The target is the TIR-like domain-containing Thoeris protein ThsB from Gammaproteobacteria bacterium SG8_31.

Target sequence: MSENDPFRIFPSHGWVKDDDYLRLFEYLESTTNFFYANVCDPEESPEGETVAQRRTRILEAMKQAEVLVLVSGMYDRHRQWLDFEIQAAKAHDVPIILVEPFGPQDAPAELKEKADQVVGWNSRTIEDAIRMSARHDDTKRFDVIEFDL

Starting minibinder: NEIKSIIESLAEELEKKYKRQPSFFKDFLSKDIYNDPDLLEMFISIFETFGEDAKELVKALKKALKKAESQ

Computed backbone of the complex, before any changes:
């Protein structure tokens, strides 16, 4: 069942809970039939963690992730960490979904080139992109039709 | 540059093993990392996750890092 097999997502971050980072979860949780697990929560980084230790956390999380959700609105604020996350995702064959900036700005063309899908701020669109990128699932709800009979 | 040639050859051999990641290897091979210790450190940490398959590449990258840091 999809509740028992949530989508393992890496929401992009710069080791703080940026407003755009938090907005992603509001959108993912606004529907009732999308189940996900966040593989890299910035609040799990203990005080005093080094850059190298944080890189290791990202790399281990990326091995677990089915998709990187790259929230482009915070890219300029957290460029170095988001660049690392993009490369870690590419190295581990993790698909990249780019969420356009909230508001009238466009994501940089170089980010769009690195993404496998580009979506706007719409809960269903983001969730559909995750389903397709992670598991090639274009039926959206029928991964839960399998009854545990 | 001998270090660059060695690194590129090792990365191309590693890419043959991991064909599902061509975008990563293309991007790695296109970057000018040899005067950028931060980029070298970033790629060292990534290639360390490839385990024994990338052992020689990591060794060569660490040599390049020492050279970049001595400039």
């Amino acid at each position: 069942m999809s509740e028992n097999d949530p989508f393992r997502i890496f929401p992009s971050h710069g080791w703080v809970k940026d407003d755009d980072y938090l907005r992603l979860f509001e959108y993912l949780e606004s529907t009732t039939n999308f189940f996900y697990a966040n593989v890299c929560d910035p609040e799990e980084s203990p005080e005093g963690e080094t850059v190298a230790q944080r890189r290791t956390r990202i790399l281990e999380a990326m091995k677990q992730a089915e998709v990187l959700v790259l929230v482009s609105g915070m890219y300029d604020r957290h460029r170095q960490w988001l660049d690392f996350e993009i490369q870690a995702a590419k190295a581990h064959d993790v698909p990249i979904i780019l969420v356009e900036p909230f508001g009238p700005q466009d994501a940089p063309a170089e980010l769009k080139e690195k993404a496998d899908q580009v979506v706007g701020w719409n809960s269903r669109t983001i969730e559909d992109a995750i389903r397709m990128s992670a598991r090639h699932d274009d039926t959206k709800r029928f991964d839960v039709i399998e009854f545990d009979l | 540059n001998e270090i660059k040639s060695i690194i590129e050859s090792l990365a191309e051999e590693l890419e043959k093993k991991y064909k599902r990641q061509p975008s990563f290897f293309k991007d790695f091979l296109s970057k000018d990392i040899y005067n950028d210790p931060d980029l070298l450190e970033m790629f060292i940490s990534i290639f360390e996750t490839f385990g024994e398959d990338a052992k020689e590449l990591v060794k060569a990258l660490k040599k390049a890092l020492k050279k970049a840091e001595s400039q």

All structures and binding effects here are computed predictions, and experiments might show something different.

Trial 1 changes the binder's Glu41, which forms a salt bridge with the target's Arg55, to Arg. Predicted binding is essentially unchanged, and the starting design remains the running best. Arg41 only grazes Arg55, while the binder's Met42 picks up contact with the target's Gln87. The original salt bridge appears dispensable.

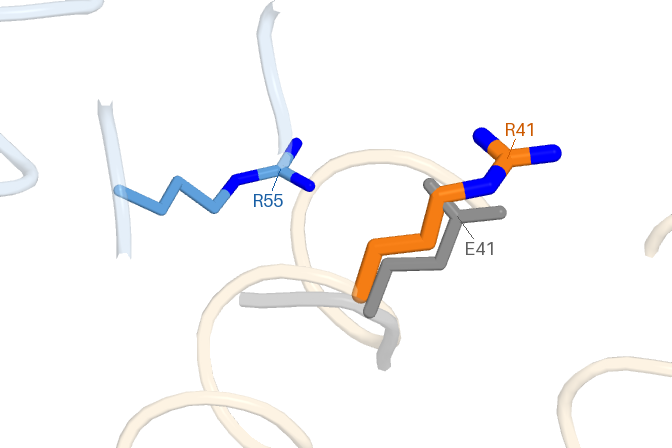
Glu41 to Arg beside the target's Arg55, with the old side chain in gray, the new one in orange and target residues in blue. Dashes in these pictures mark polar contacts in a single prediction; a bond that most other predictions lack is treated as absent in the text.

Trial 2 takes the binder's Ser23, a helix residue hydrogen-bonded to the target's Lys90, to Gly. Predicted binding is sharply reduced, and the mutation is dropped. The variant has no reliable docked position. Glycine lacks the hydroxyl and tends to loosen helices, and either could explain the loss.

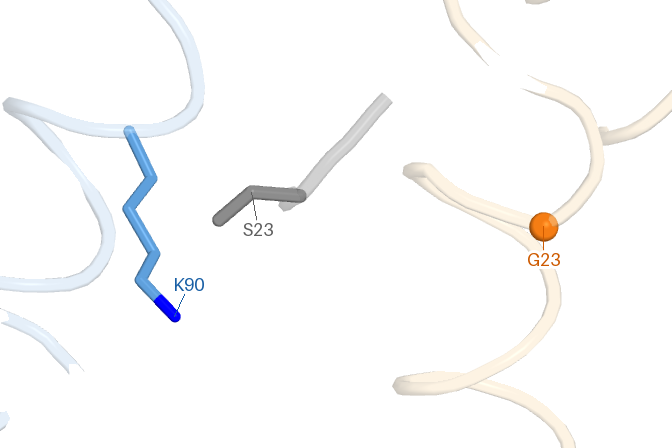
Ser23 to Gly, overlaid on the earlier pose, with the target's Lys90.

Trial 3 combines Phe24 to Tyr, Ser45 to His and Thr49 to Gln. Phe24 rests against the target's Lys90 and Ala91, and Ser45 brushes its Arg55, Leu59 and Phe84. Thr49 lies against its Leu59 and Lys63 and hydrogen-bonds to His92. The set is predicted to destabilize the complex greatly and is discarded. No dependable pose emerges. All three side chains grow, so crowding is plausible, but none can be singled out.

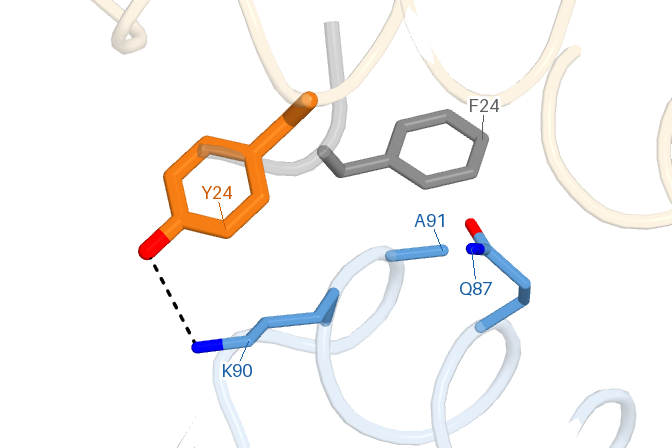
Phe24 to Tyr, with the target's Gln87, Lys90 and Ala91.

Trial 4 pairs Asp38 to Glu with Phe43 to Met. The old residues make only glancing contact, with the target's Arg55 and Gln87 respectively. Predicted binding is much reduced, so neither is kept. Glu38 hydrogen-bonds to the target's Gln80, and Met43 has no lasting contact with the target. These small shifts hardly explain the loss; perhaps the Phe43 ring supports the binder's own fold.

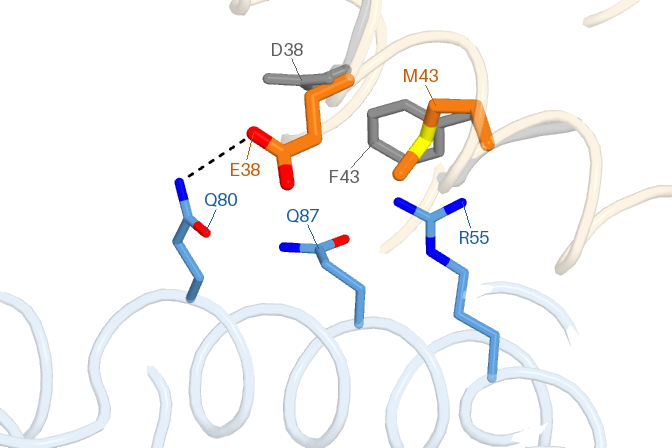
Asp38 to Glu and Phe43 to Met, with the target's Arg55, Gln80 and Gln87.

In trial 5, the mutations are Thr49 to Asn and the binder's Lys63 to Glu. Thr49 touches the target's Leu59, Lys63 and His92, whereas the binder's Lys63 sits on helix 4 without steady target contact. The pair is predicted to destabilize the complex and is set aside. Asn49 keeps Leu59 and hydrogen-bonds to Glu60 and His92, but loses the target's Lys63. Elsewhere, Met42 and Ser45 gain packing and the Glu41 salt bridge disappears. An extra hydrogen bond may not replace threonine's compact packing, though the charge reversal could also contribute.

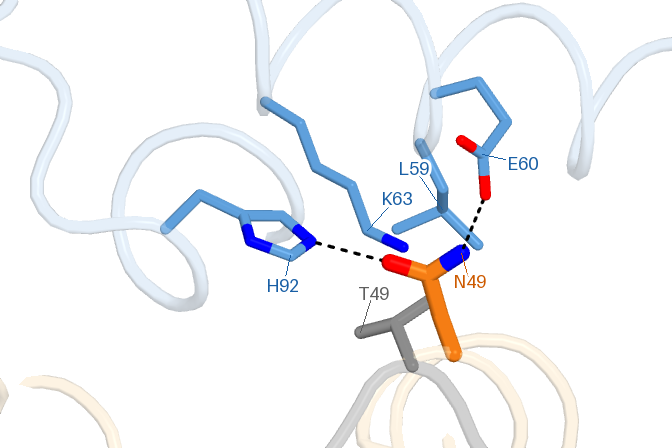
Thr49 to Asn, with the target's Leu59, Glu60, Lys63 and His92.

Trial 6 introduces Gln21 to Arg, Phe43 to Met and Ser45 to Ala. Gln21, in a loop, hydrogen-bonds to the backbone of the target's Ala91 and leans on Ala91 and Asp93; the other two touch the target only lightly. Predicted binding is strongly reduced, and the starting design stays. Arg21 trades its Ala91 contacts for salt bridges to the target's Asp93 and Asp116 and a hydrogen bond to the Val94 backbone. The binder's Phe28 gains packing on the target's Gln87, but Asp27 loses its hydrogen bond there. Met43 recurs from trial 4, which casts suspicion on it without isolating it.

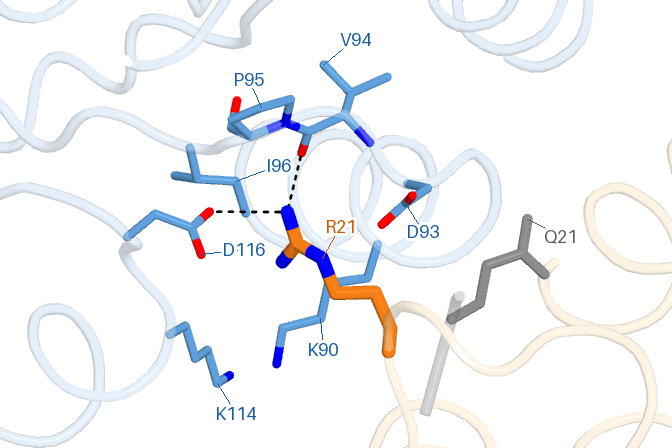
Gln21 to Arg, with nearby target residues including Asp93, Val94 and Asp116.

Trial 7 makes Glu41 to Arg, Met42 to Asp and Ala54 to Gly. Glu41 pairs with the target's Arg55, Met42 lies on its Phe84, and Ala54 has no steady target contact. Predicted binding is improved, and this becomes the running best. Asp42 takes over the salt bridge to Arg55 while still touching Phe84. The binder's Phe43 now packs against Gln87, and Ser45 against Arg55. Position 42 may be the better place for a negative charge, since it serves two target residues. Arg41 alone made little difference, but the shares of Asp42 and Gly54 cannot be separated.

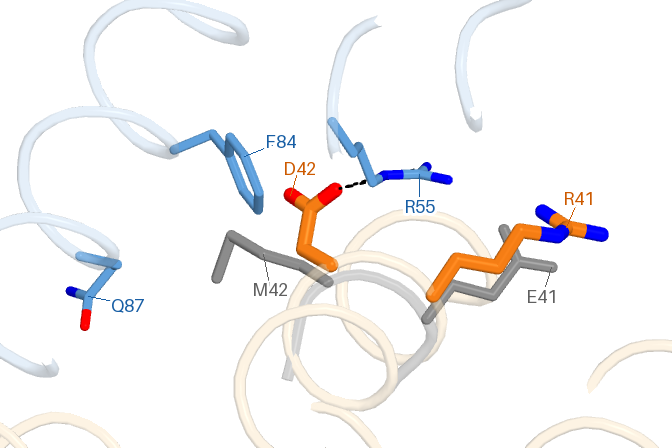
Met42 to Asp and Glu41 to Arg, with the target's Arg55, Phe84 and Gln87.

Trial 8 changes Arg20 to Trp and Phe24 to Leu. Arg20 forms a salt bridge with the target's Asp93, and Phe24 covers its Lys90 and Ala91. A large reduction in predicted binding follows, and both are rejected. The binder cannot be placed with confidence. Losing the charge pair, the broad aromatic face or both may be responsible.

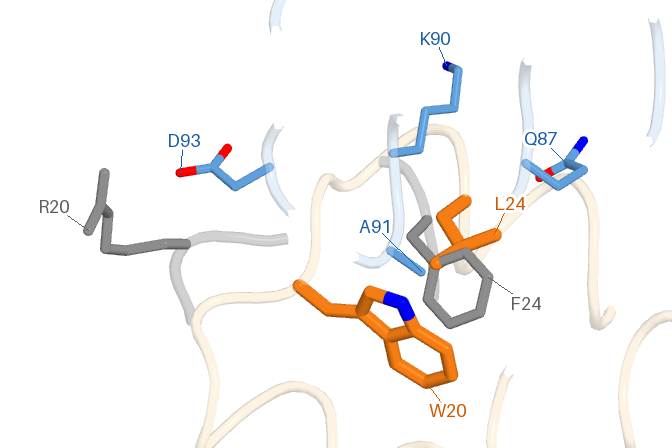
Phe24 to Leu and Arg20 to Trp, with the target's Gln87, Lys90, Ala91 and Asp93.

Trial 9 tests Asp27 to Gln with Thr49 to Tyr. Asp27 hydrogen-bonds to the target's Gln87, and Thr49 sits against its Leu59, Lys63 and His92. Together they are predicted to destabilize the complex severely, leaving the running best as it is. The docking is uncertain. Gln removes a negative charge near target lysines, and Tyr may be too bulky for threonine's place.

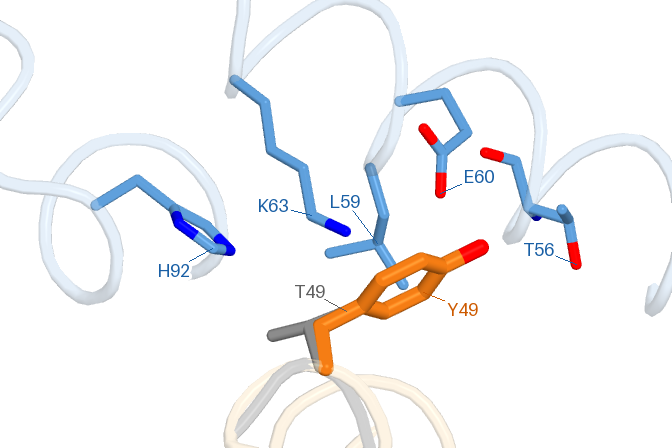
Thr49 to Tyr, overlaid on the earlier pose, with the target's Thr56, Leu59, Glu60, Lys63 and His92.

In trial 10, the mutation is Phe50 to Val, at a binder residue that presses on the target's Ala91. Predicted binding is greatly reduced, so Phe stays. Val50 no longer holds contact with the target, and the binder's Gln21 and Thr49 lose packing on the target's Ala91 and Lys63 respectively. The large ring probably both reaches the small alanine and helps seat its neighbors.

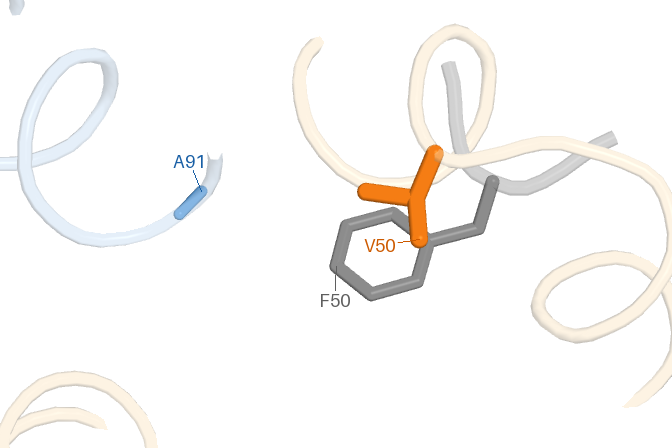
Phe50 to Val, with the target's Ala91.

Trial 11 makes Ile46 to Val, where the binder meets the target's Phe84 and Gln87. This is predicted to destabilize the complex substantially and is not retained. Val46 keeps only Phe84, and the binder's Phe50 loses contact with Ala91. Valine is just one carbon smaller, which suggests that this spot demands a close fit.

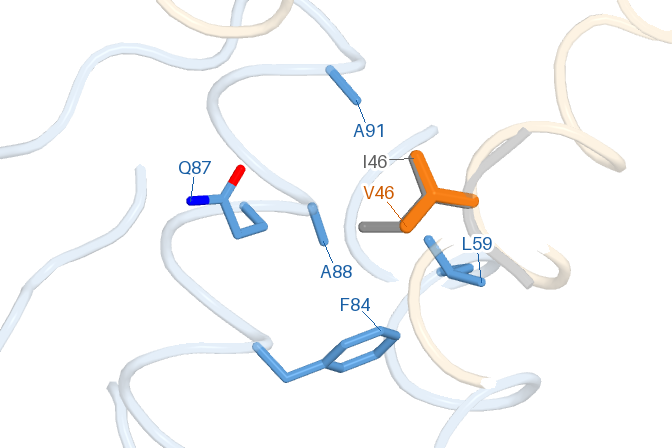
Ile46 to Val, with the target's Leu59, Phe84, Gln87, Ala88 and Ala91.

Trial 12 combines Lys31 to Met and Arg41 to Met. The binder's Lys31, in a loop, lies near the target's Lys114, and Arg41 skims its Arg55. The pair is predicted to stabilize the complex and joins the running best. Met31 makes no steady target contact and Met41 only brushes Arg55, while Asp27 gains packing on Gln87. Each mutation removes a positive charge near a positive target residue, so relief of repulsion is a likely reason, though their contributions are not separated.

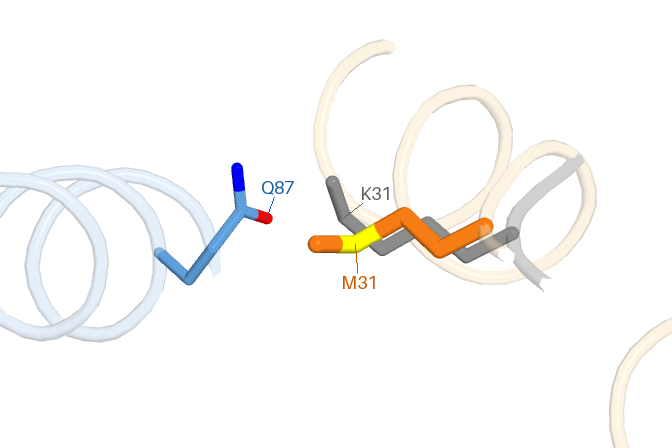
Lys31 to Met, with the target's Gln87.

Trial 13 changes the binder's Glu56, on helix 4 and without steady target contact, to Lys. Predicted binding is heavily reduced, and Glu stays. No trustworthy pose results, and interface contacts do not explain why. An effect on the binder's fold or overall charge is possible.

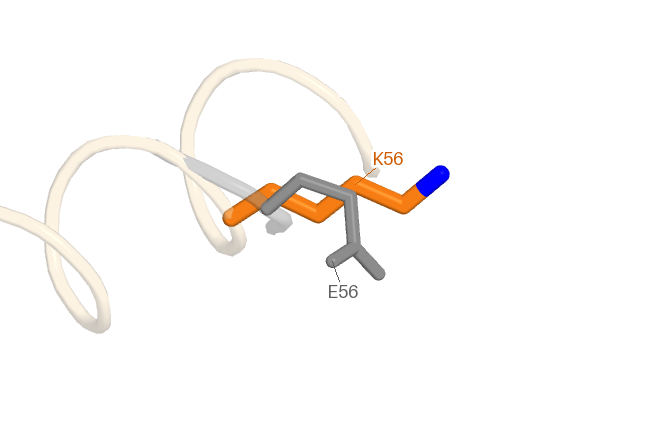
Glu56 to Lys, overlaid on the earlier pose, with no target residue close enough to draw.

Trial 14 pairs Asp27 to Glu with Asp42 to Phe. Asp27 now packs against and hydrogen-bonds to the target's Gln87 and forms a salt bridge with Lys90; Asp42 engages its Arg55 and Phe84. The complex is predicted to be strongly destabilized, and both are dropped. The binding position becomes unclear. Phe cannot pair with Arg55, and Glu, though still acidic, may be too long for the contacts Asp27 makes.

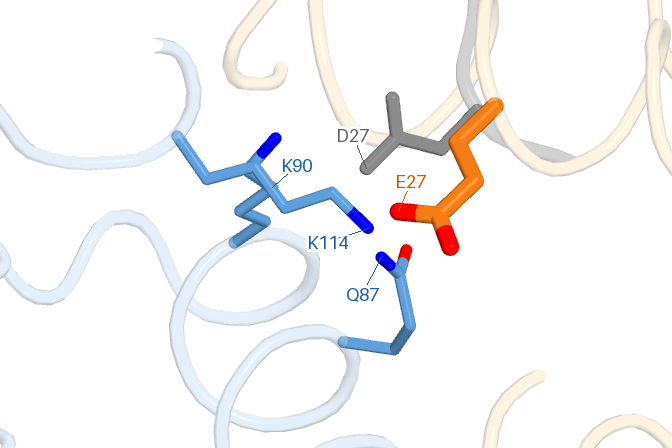
Asp27 to Glu, overlaid on the earlier pose, with the target's Gln87, Lys90 and Lys114.

Trial 15 returns to Asp38 to Glu, this time alone. Asp38 now has a backbone hydrogen bond with the target's Arg55. Predicted binding is about the same, and the running best keeps Asp. Glu38 forms a salt bridge with Arg55, perhaps adding little because Asp42 already supplies one. This tolerance points further toward Met43 in trial 4, although the surrounding design differs.

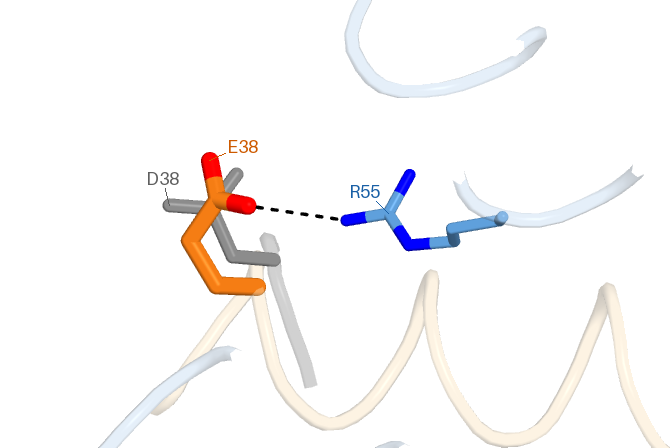
Asp38 to Glu, with the target's Arg55.

Trial 16 makes Pro22 to Lys, at a helix 2 position with no steady target contact. Predicted binding is improved, and the mutation is carried forward. Lys22 makes no steady contact either, but the binder's Arg20 gains packing on the target's Asp93. Removing proline's backbone constraint may let the adjoining loop settle more closely.

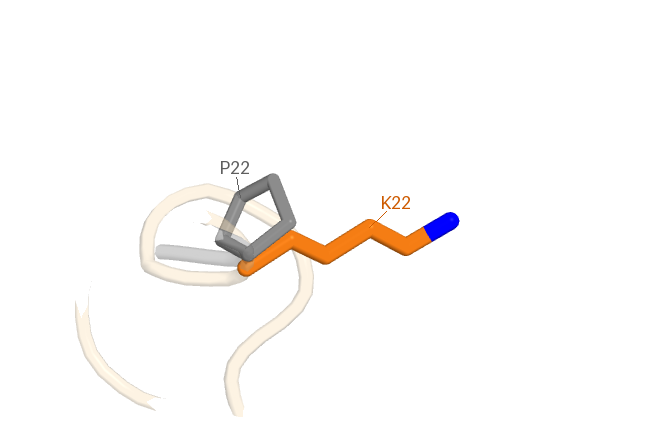
Pro22 to Lys, with no target residue close enough to draw.

This is the best design overall, with a confidently modelled interface and predicted binding much improved over the start. It carries Pro22 to Lys, Lys31 to Met, Glu41 to Met, Met42 to Asp and Ala54 to Gly.

Final sequence: NEIKSIIESLAEELEKKYKRQKSFFKDFLSMDIYNDPDLLMDFISIFETFGEDGKELVKALKKALKKAESQ

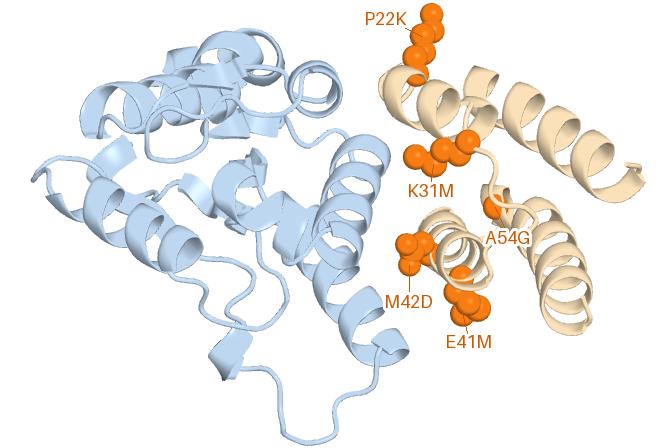
The final complex, with the target in pale blue, the binder in pale orange and side chains that differ from the start as orange spheres.

The predictions favor a binder that fits closely over the target's Phe84, Gln87 and Ala91, using Ile46 and Phe50, with Phe24 and Phe43 alongside. Around these, they favor Ser23 hydrogen-bonding to the target's Lys90, Gln21 reaching the Ala91 backbone, and a compact Thr49 against Leu59, Lys63 and His92. The preferred charges complement the target: Arg20 faces Asp93, Asp27 faces Lys90 and Lys114, and Asp42 faces Arg55. Neutral side chains are favored over positive ones at binder positions 31 and 41 taken together, and Lys over Pro at 22.

The clearest things to avoid, according to the predictions, are Val at 46 or 50, Gly at 23 and Lys at 56, each costly on its own. The preferences at 20, 21, 24, 27, 42, 43 and 49 are less certain because they rest on combined mutations, and extra salt bridges do not by themselves ensure better predicted binding.